# Tuning a helical minibinder against a bacteriocin immunity protein

The target is a bacteriocin immunity protein from Lactobacillales: MDKEIKNNAQRYVGDLIKLLESRTEQPSKLLDITDVLSQVSLKLDSESNPEVLVNKLVNYIRSVAIAGRINFSKEEEALVIELGTIGQKAGINGQYMADFSDKSQFYGIFDKNKIPRR

The starting binder has 81 residues: SEELERLERELEELEREAQRAFERRERELHRINREWKREGMDEGDARQYRRAMRHLKDQHRFDMRAIREELRRVRERLRRQ

Structure prediction before any mutation:
Amino acid sequence: MDKEIKNNAQRYVGDLIKLLESRTEQPSKLLDITDVLSQVSLKLDSESNPEVLVNKLVNYIRSVAIAGRINFSKEEEALVIELGTIGQKAGINGQYMADFSDKSQFYGIFDKNKIPRR
Amino acid sequence: SEELERLERELEELEREAQRAFERRERELHRINREWKREGMDEGDARQYRRAMRHLKDQHRFDMRAIREELRRVRERLRRQ
């Protein structure tokens, strides 16, 4: 596993959490996003396939942000894009996750990791 | 082998499911765009919609390429049997 990928992803996730938590308004969909970001941060170091986990994260962020009408700042958007670049390296194992936040369907028997709400 | 034939069928199903899922998500984004236009869209909303749509289309392109490449490899292995 490329430790540089995990380190970069951890930095982007941490920076994004900091920016989002600093917002004055904290609607429920924004809290859902920061909860999932925090869970991914906890799992990244032990993740055998961090590109797939990050791909799932970006798909979740984009889906929830549009549903909640959450508009990212330029700095926040740049971080989401950097995470997306990492996630695009997931290969075949990450492909079905682009469809929605339910990851159980892509070879689902082998990958039951779900990002729970805290 | 039977394992390769099973994998081929699974990849073909994945290709169909990925296409259907993309079409559902695209329709959902179009529905959201119409709703936002009725409610009033500012520039931030427009950027958000464009980013979500671009992400969806980019992800679909990468997904289909990966599935089709793997399907090609499986079919080549089956032909050599």

The binder lays two helices across a site that runs from target Ile66, Arg69 and Asn71, past Val58 and Arg62, to Gln88, Ile92 and Gln95. All structures and binding outcomes here come from computation, and none has been measured experimentally. Each step mutates the template, meaning the best binder so far.

## G44D/H55Y

Binder Gly44 grazes target Asn71, while binder His55 rests on target Val58 and Arg62 and hydrogen-bonds to target Asn59. What happens with aspartate and tyrosine in their places?

Predicted binding is weaker, so the template stays. The tyrosine keeps the histidine's partners and the aspartate leans on target Asn71, leaving no clear explanation in the contacts.

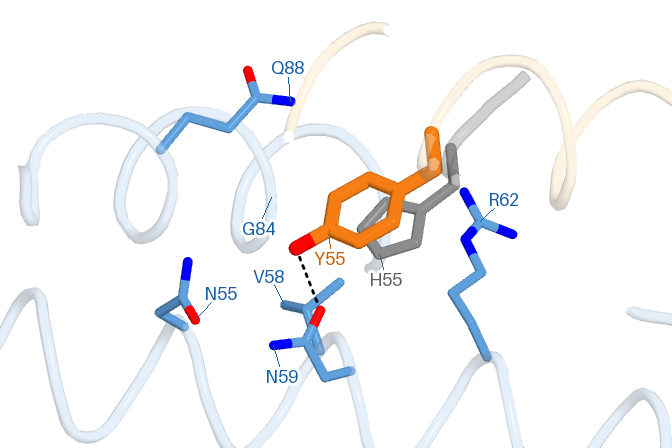
H55Y near target Val58, Asn59 and Arg62, with the old side chain gray, the new one orange and target residues blue. Each close-up shows one of several predicted models, with close polar atoms joined by dashes; the text follows the consensus of the predictions, so the two can differ.

## E10L/Q48L

Binder Glu10 has no steady partner, whereas binder Gln48 touches target Ala65 and Ile66 and hydrogen-bonds to the backbone of target Ile70. How does leucine fare at both positions?

The pair is predicted to be harmless, and the template is kept. Binder Leu48 lies against target Ala65, Ile66 and Arg69 in a shifted pose. Its nonpolar contact may offset the hydrogen bonds lost here and nearby.

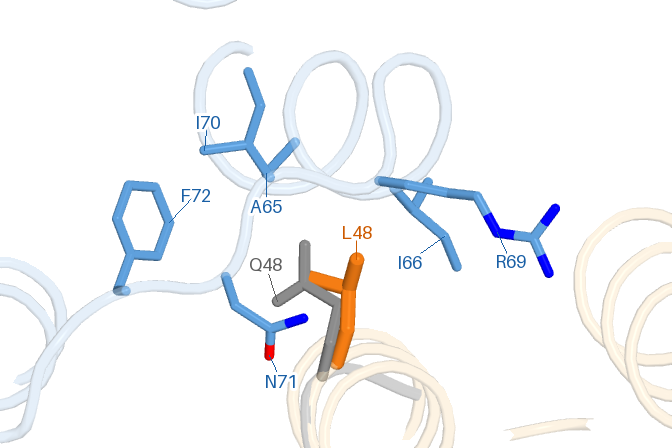
Q48L among target Ala65, Ile66, Arg69 and Ile70.

## G40N/D42Y/I67V

In the binder's loop, the Gly40 backbone hydrogen-bonds to target Arg69 and Asp42 brushes target Asn71. On the second helix, Ile67 meets target Ile92. What do asparagine, tyrosine and valine do here?

The variant ranks lower and is dropped. Valine still reaches target Ile92, but neither new loop residue holds a contact. Glycine may allow a backbone shape that suits target Arg69, though its role is not isolated.

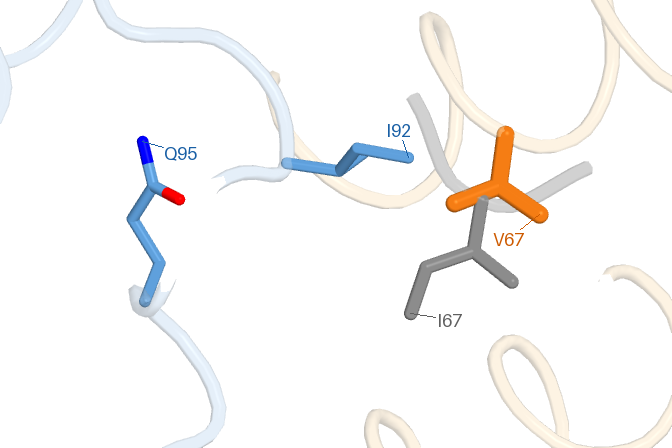
I67V beside target Ile92 and Gln95.

## D45L

Binder Asp45, early in the second helix, forms a salt bridge with target Arg69 and a hydrogen bond with target Asn71. Can the similarly shaped leucine stand in?

Predicted binding is far weaker, and aspartate stays. Leucine touches target Arg69 but makes neither polar interaction, and the loop's bond to that arginine also goes. Charge and hydrogen bonding probably matter more here than shape.

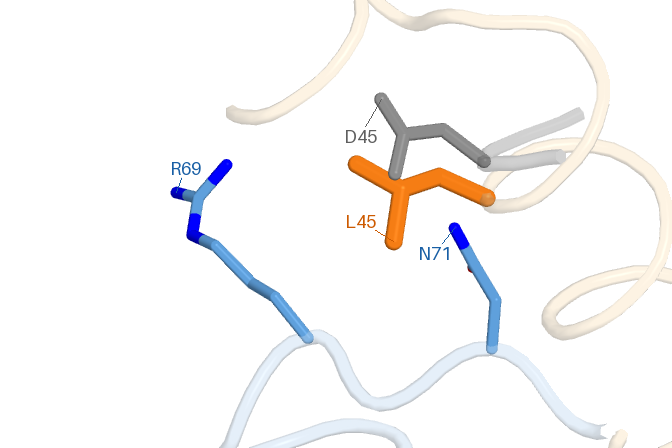
D45L with target Arg69 and Asn71.

## H55L

Binder His55 sits midway along the second helix, against target Val58, Asn59 and Arg62. How does leucine do in this spot?

The calculation strongly disfavors it, so histidine remains. Of those partners, leucine retains only Arg62, and the pose moves. A branched aliphatic side chain seems to fit this surface less well than the flat ring.

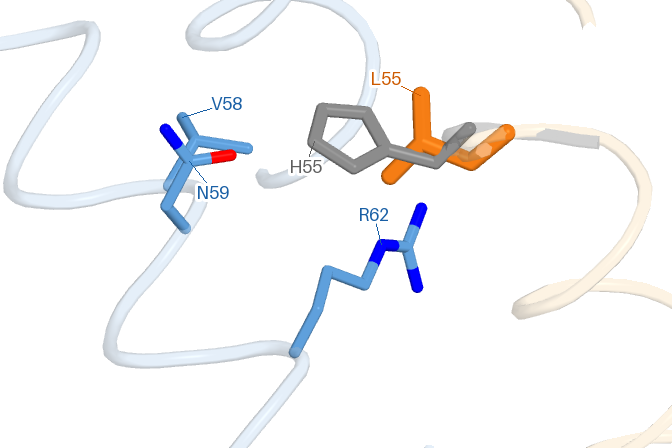
H55L facing target Val58, Asn59 and Arg62.

## D42T/R51G/Q59H

Binder Asp42 skims target Asn71, binder Arg51 makes a salt bridge with target Glu77, and binder Gln59 hydrogen-bonds to target Asn55. What follows when they become threonine, glycine and histidine?

Predicted binding is stronger, and this becomes the template. Threonine stays peripheral, the salt bridge disappears, and histidine keeps the bond to target Asn55. Elsewhere, binder Gln48 gains target Phe72 and binder Glu70 gains target Ile92, while some other contacts fade. The salt bridge appears dispensable, but no single mutation can take the credit.

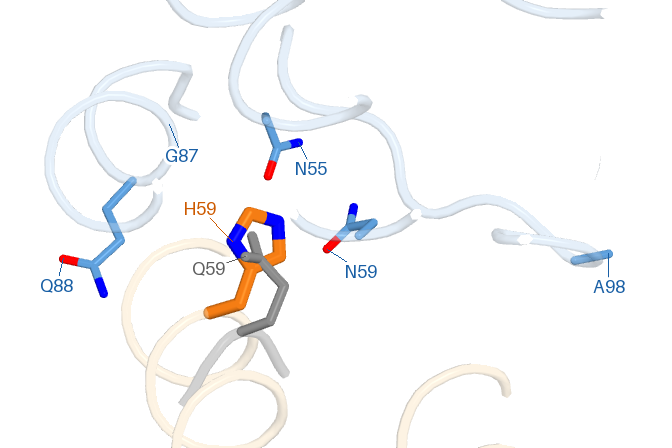
Q59H near target Asn55, Asn59 and Gln88.

## E17M/R25H/D45P

On the binder's first helix, Glu17 hydrogen-bonds to target Tyr96 and Arg25 just reaches target Arg62 and Ser63. Binder Asp45 holds target Arg69 and Asn71. How do methionine, histidine and proline compare?

They are predicted to impair binding severely and are discarded. The histidine finds target Phe100, but methionine has no lasting contact and proline merely rests against target Asn71. Given the D45L result, losing the aspartate is a likely contributor.

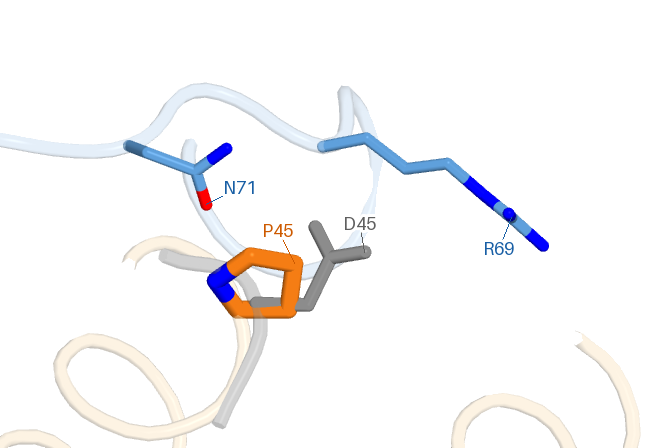
D45P next to target Arg69 and Asn71.

## L7Y/H59N

Binder Leu7 makes no stable target contact, and binder His59 bonds to target Asn55. Do tyrosine and asparagine change anything?

The pair is predicted to improve binding and joins the template. Binder Tyr7 has no steady partner either, but binder Asn59 hydrogen-bonds to both Asn55 and Gln88 of the target. The compact amide may suit this polar patch, although a contribution from the tyrosine cannot be excluded.

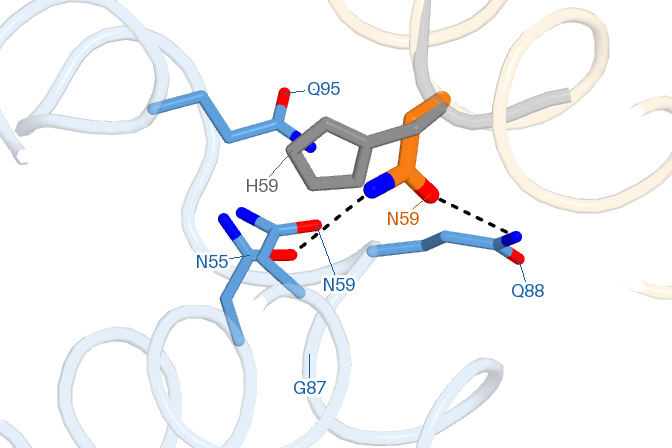
H59N with target Asn55, Gln88 and Gln95.

## W36G/Y49M

Binder Trp36, late in the first helix, covers target Ile66 and Arg69, while binder Tyr49 only grazes that isoleucine. What comes of glycine and methionine here?

The design ranks lower, leaving the template unchanged. Methionine remains marginal, glycine hardly reaches target Arg69, and neighboring contacts rearrange. The loss of the broad indole surface is a plausible cause.

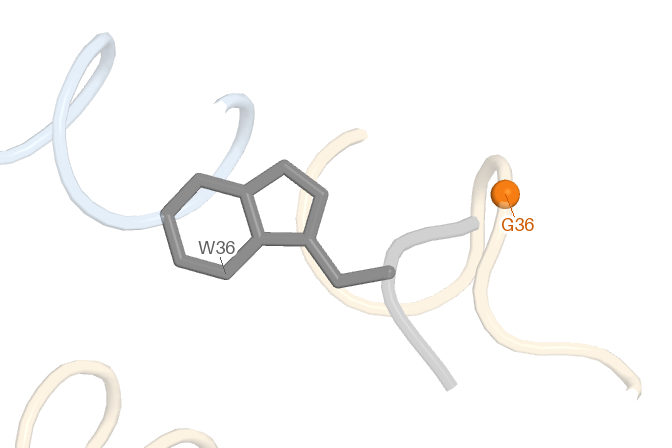
W36G with the old binder laid onto the new pose and no target residue close enough to draw.

## D63G

Binder Asp63, on the second helix, now lies against target Tyr96 and hydrogen-bonds to it. What if its side chain is removed?

The calculation favors glycine, which enters the template. Binder Gly63 only brushes target Gln95, but binder Ile67 now settles against that glutamine. The bond from binder Asn59 to target Asn55 is lost. Clearing space may let the helix seat better, outweighing the missing hydrogen bonds.

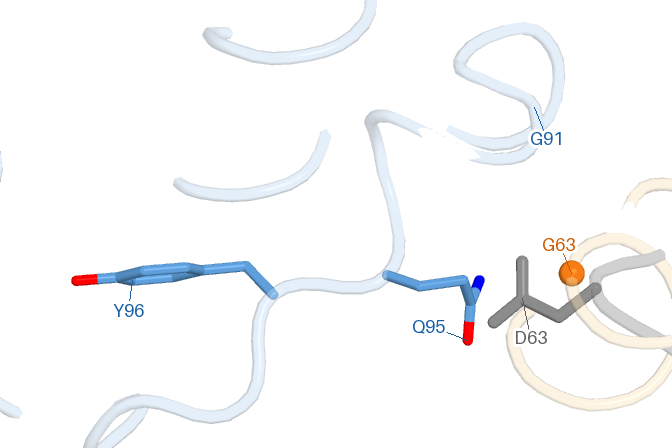
D63G near target Gly91, Gln95 and Tyr96.

## H55K/G63N

Binder His55 still engages target Val58, Asn59 and Arg62, and binder Gly63 skims target Gln95. How are lysine and asparagine received?

Predicted binding is much weaker, and neither is kept. Lysine hydrogen-bonds to target Asn55 in place of target Asn59, while the new asparagine meets target Tyr96 and binder Ile67 loses target Gln95. Positive charge beside target Arg62, renewed bulk at binder position 63, or both could be responsible.

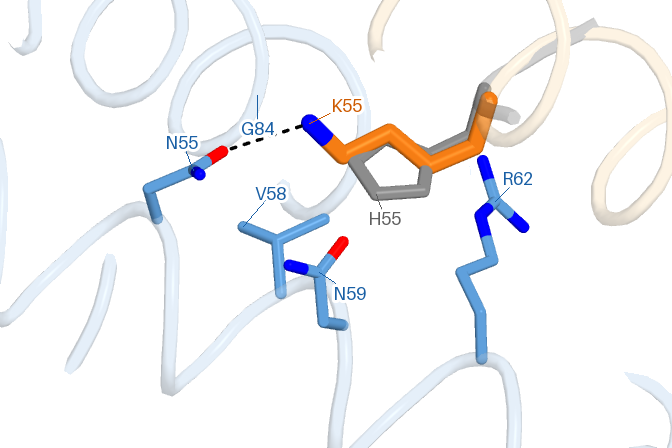
H55K among target Asn55, Val58, Asn59 and Arg62.

## W36A/F62Q/G63N

Binder Trp36 covers target Ile66 and Arg69, binder Phe62 leans on target Gln88, and binder Gly63 lies near target Gln95. Where do alanine, glutamine and asparagine leave the design?

It ranks far lower and is set aside. Alanine loses the tryptophan's contacts, glutamine keeps target Gln88, and asparagine hydrogen-bonds to target Gln95. Both the missing indole and the replaced glycine echo earlier setbacks, so the cost cannot be assigned to one.

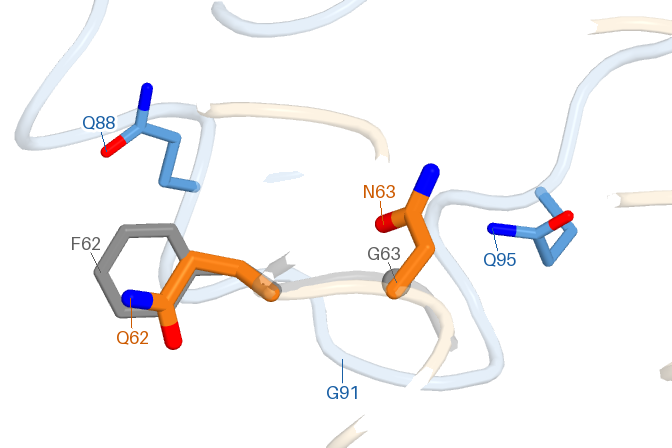
G63N and F62Q with target Gln88, Gly91 and Gln95.

## G44M

Binder Gly44, near the start of the second helix, scarcely meets target Asn71. Does a long methionine make a difference?

Predicted binding is about the same, so the template keeps glycine. Methionine lies against target Asn71, but a nonpolar contact with this polar residue probably adds little.

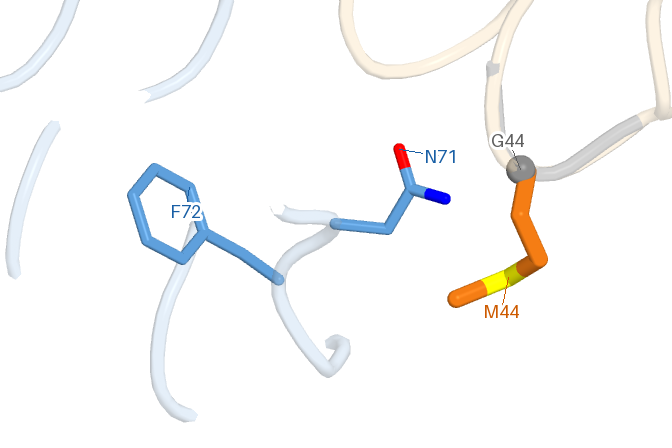
G44M beside target Asn71 and Phe72.

## R25K/H55F/F62H

Binder Arg25 bonds to the backbone of target Ala98 and touches target Phe100. Binder His55 engages target Val58, Asn59 and Arg62, and binder Phe62 meets target Gln88. What do lysine, phenylalanine and histidine bring?

Together they are predicted to be harmless, and the template stands. Lysine keeps target Phe100, and the new histidine keeps target Gln88. Binder Phe55 spreads over target Val58, Asn59, Arg62 and Gly84, suggesting that a well-fitted ring can make up for lost hydrogen bonds.

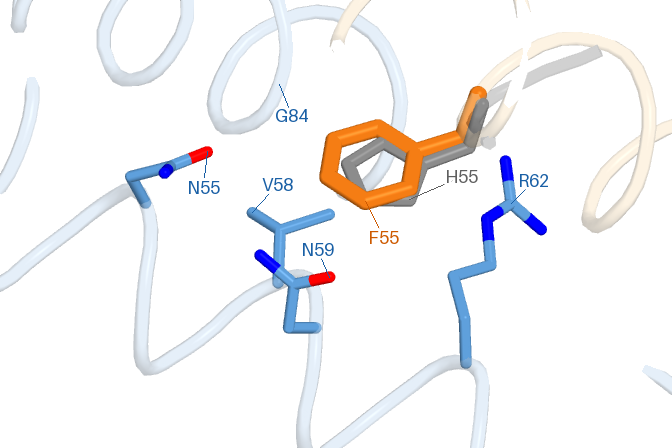
H55F with target Val58, Asn59, Arg62 and Gly84.

## D45Y/A66Y

Binder Asp45 pairs with target Arg69 and Asn71, while binder Ala66 sits against target Gly91. What does tyrosine do at each?

The combination is predicted to be very harmful and is not adopted. Binder Tyr66 adds a hydrogen bond to the backbone of target Gln88. Binder Tyr45 touches both old partners but cannot form the salt bridge, which again points to the missing charge.

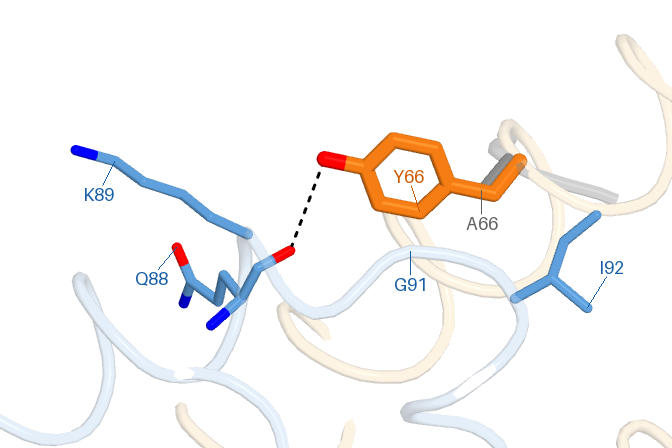
A66Y near target Gln88, Gly91 and Ile92.

## Q48I

Binder Gln48 now hydrogen-bonds to the target's Arg62 and Ile70 backbone and touches its Ile66 and Phe72. Can isoleucine take over?

The ranking hardly moves, and glutamine stays. Isoleucine nestles among target Ala65, Ile66, Arg69, Ile70 and Asn71. As with leucine, nonpolar contact appears to trade evenly for hydrogen bonding.

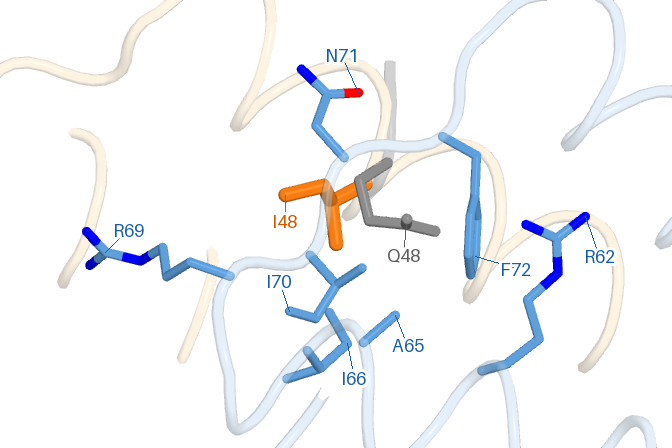
Q48I among target Ala65, Ile66, Arg69, Ile70 and Asn71.

## G40Q/A52E

The backbone of binder Gly40 bonds to target Arg69, and binder Ala52 rests on target Ile66. How do the larger glutamine and glutamate fit?

Predicted binding is far weaker, so both are left out. Glutamine loses the backbone bond, and glutamate presses against target Arg62 and Ile66 without forming a salt bridge. A charge crowded against the hydrophobic isoleucine may be costly, as may the altered loop.

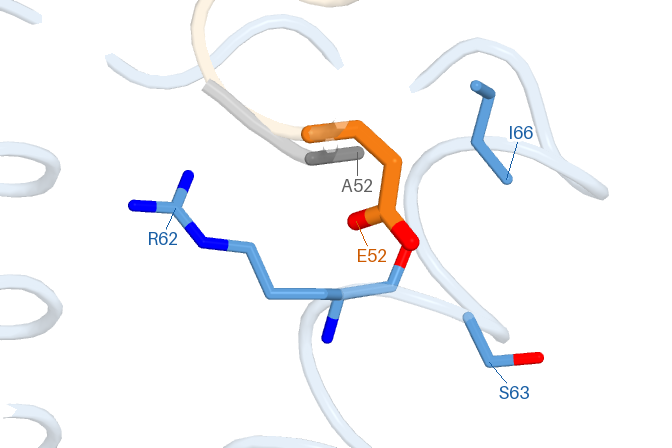
A52E facing target Arg62, Ser63 and Ile66.

## What this target wants from a binder

The best design carries L7Y/D42T/R51G/Q59N/D63G and ranks far above the start, with a confidently predicted interface: SEELERYERELEELEREAQRAFERRERELHRINREWKREGMTEGDARQYRGAMRHLKDNHRFGMRAIREELRRVRERLRRQ

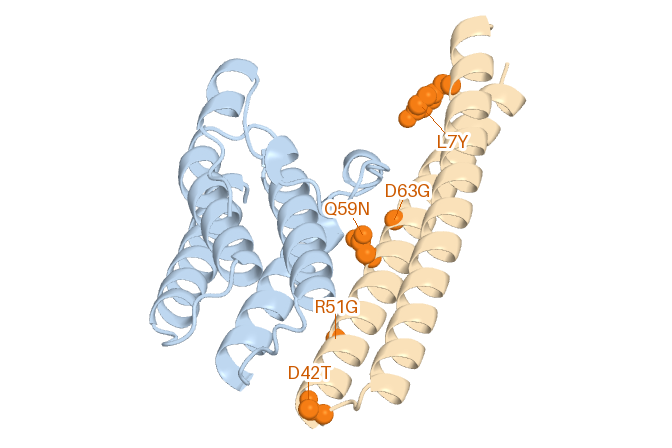
The final complex, with the target pale blue, the binder pale orange and side chains that differ from the start as orange spheres.

The predictions most clearly favor aspartate at binder position 45, opposite target Arg69 and Asn71, and a flat ring at position 55, against target Val58 and Arg62. Histidine serves there, and phenylalanine is tolerated in combination, though the variant containing tyrosine ranks lower. Combined mutations also suggest keeping binder Gly40 in the loop, with bulky Trp36 and small Ala52 around target Ile66.

The calculation prefers glycine to aspartate at binder position 63, and asparagine at position 59 belongs to a favored pair. Position 48 accepts glutamine or a branched hydrophobic residue. The predictions argue against removing the charge at 45 or placing leucine at 55 and, less directly, against lysine at 55, glutamate at 52 or a tiny residue at 36.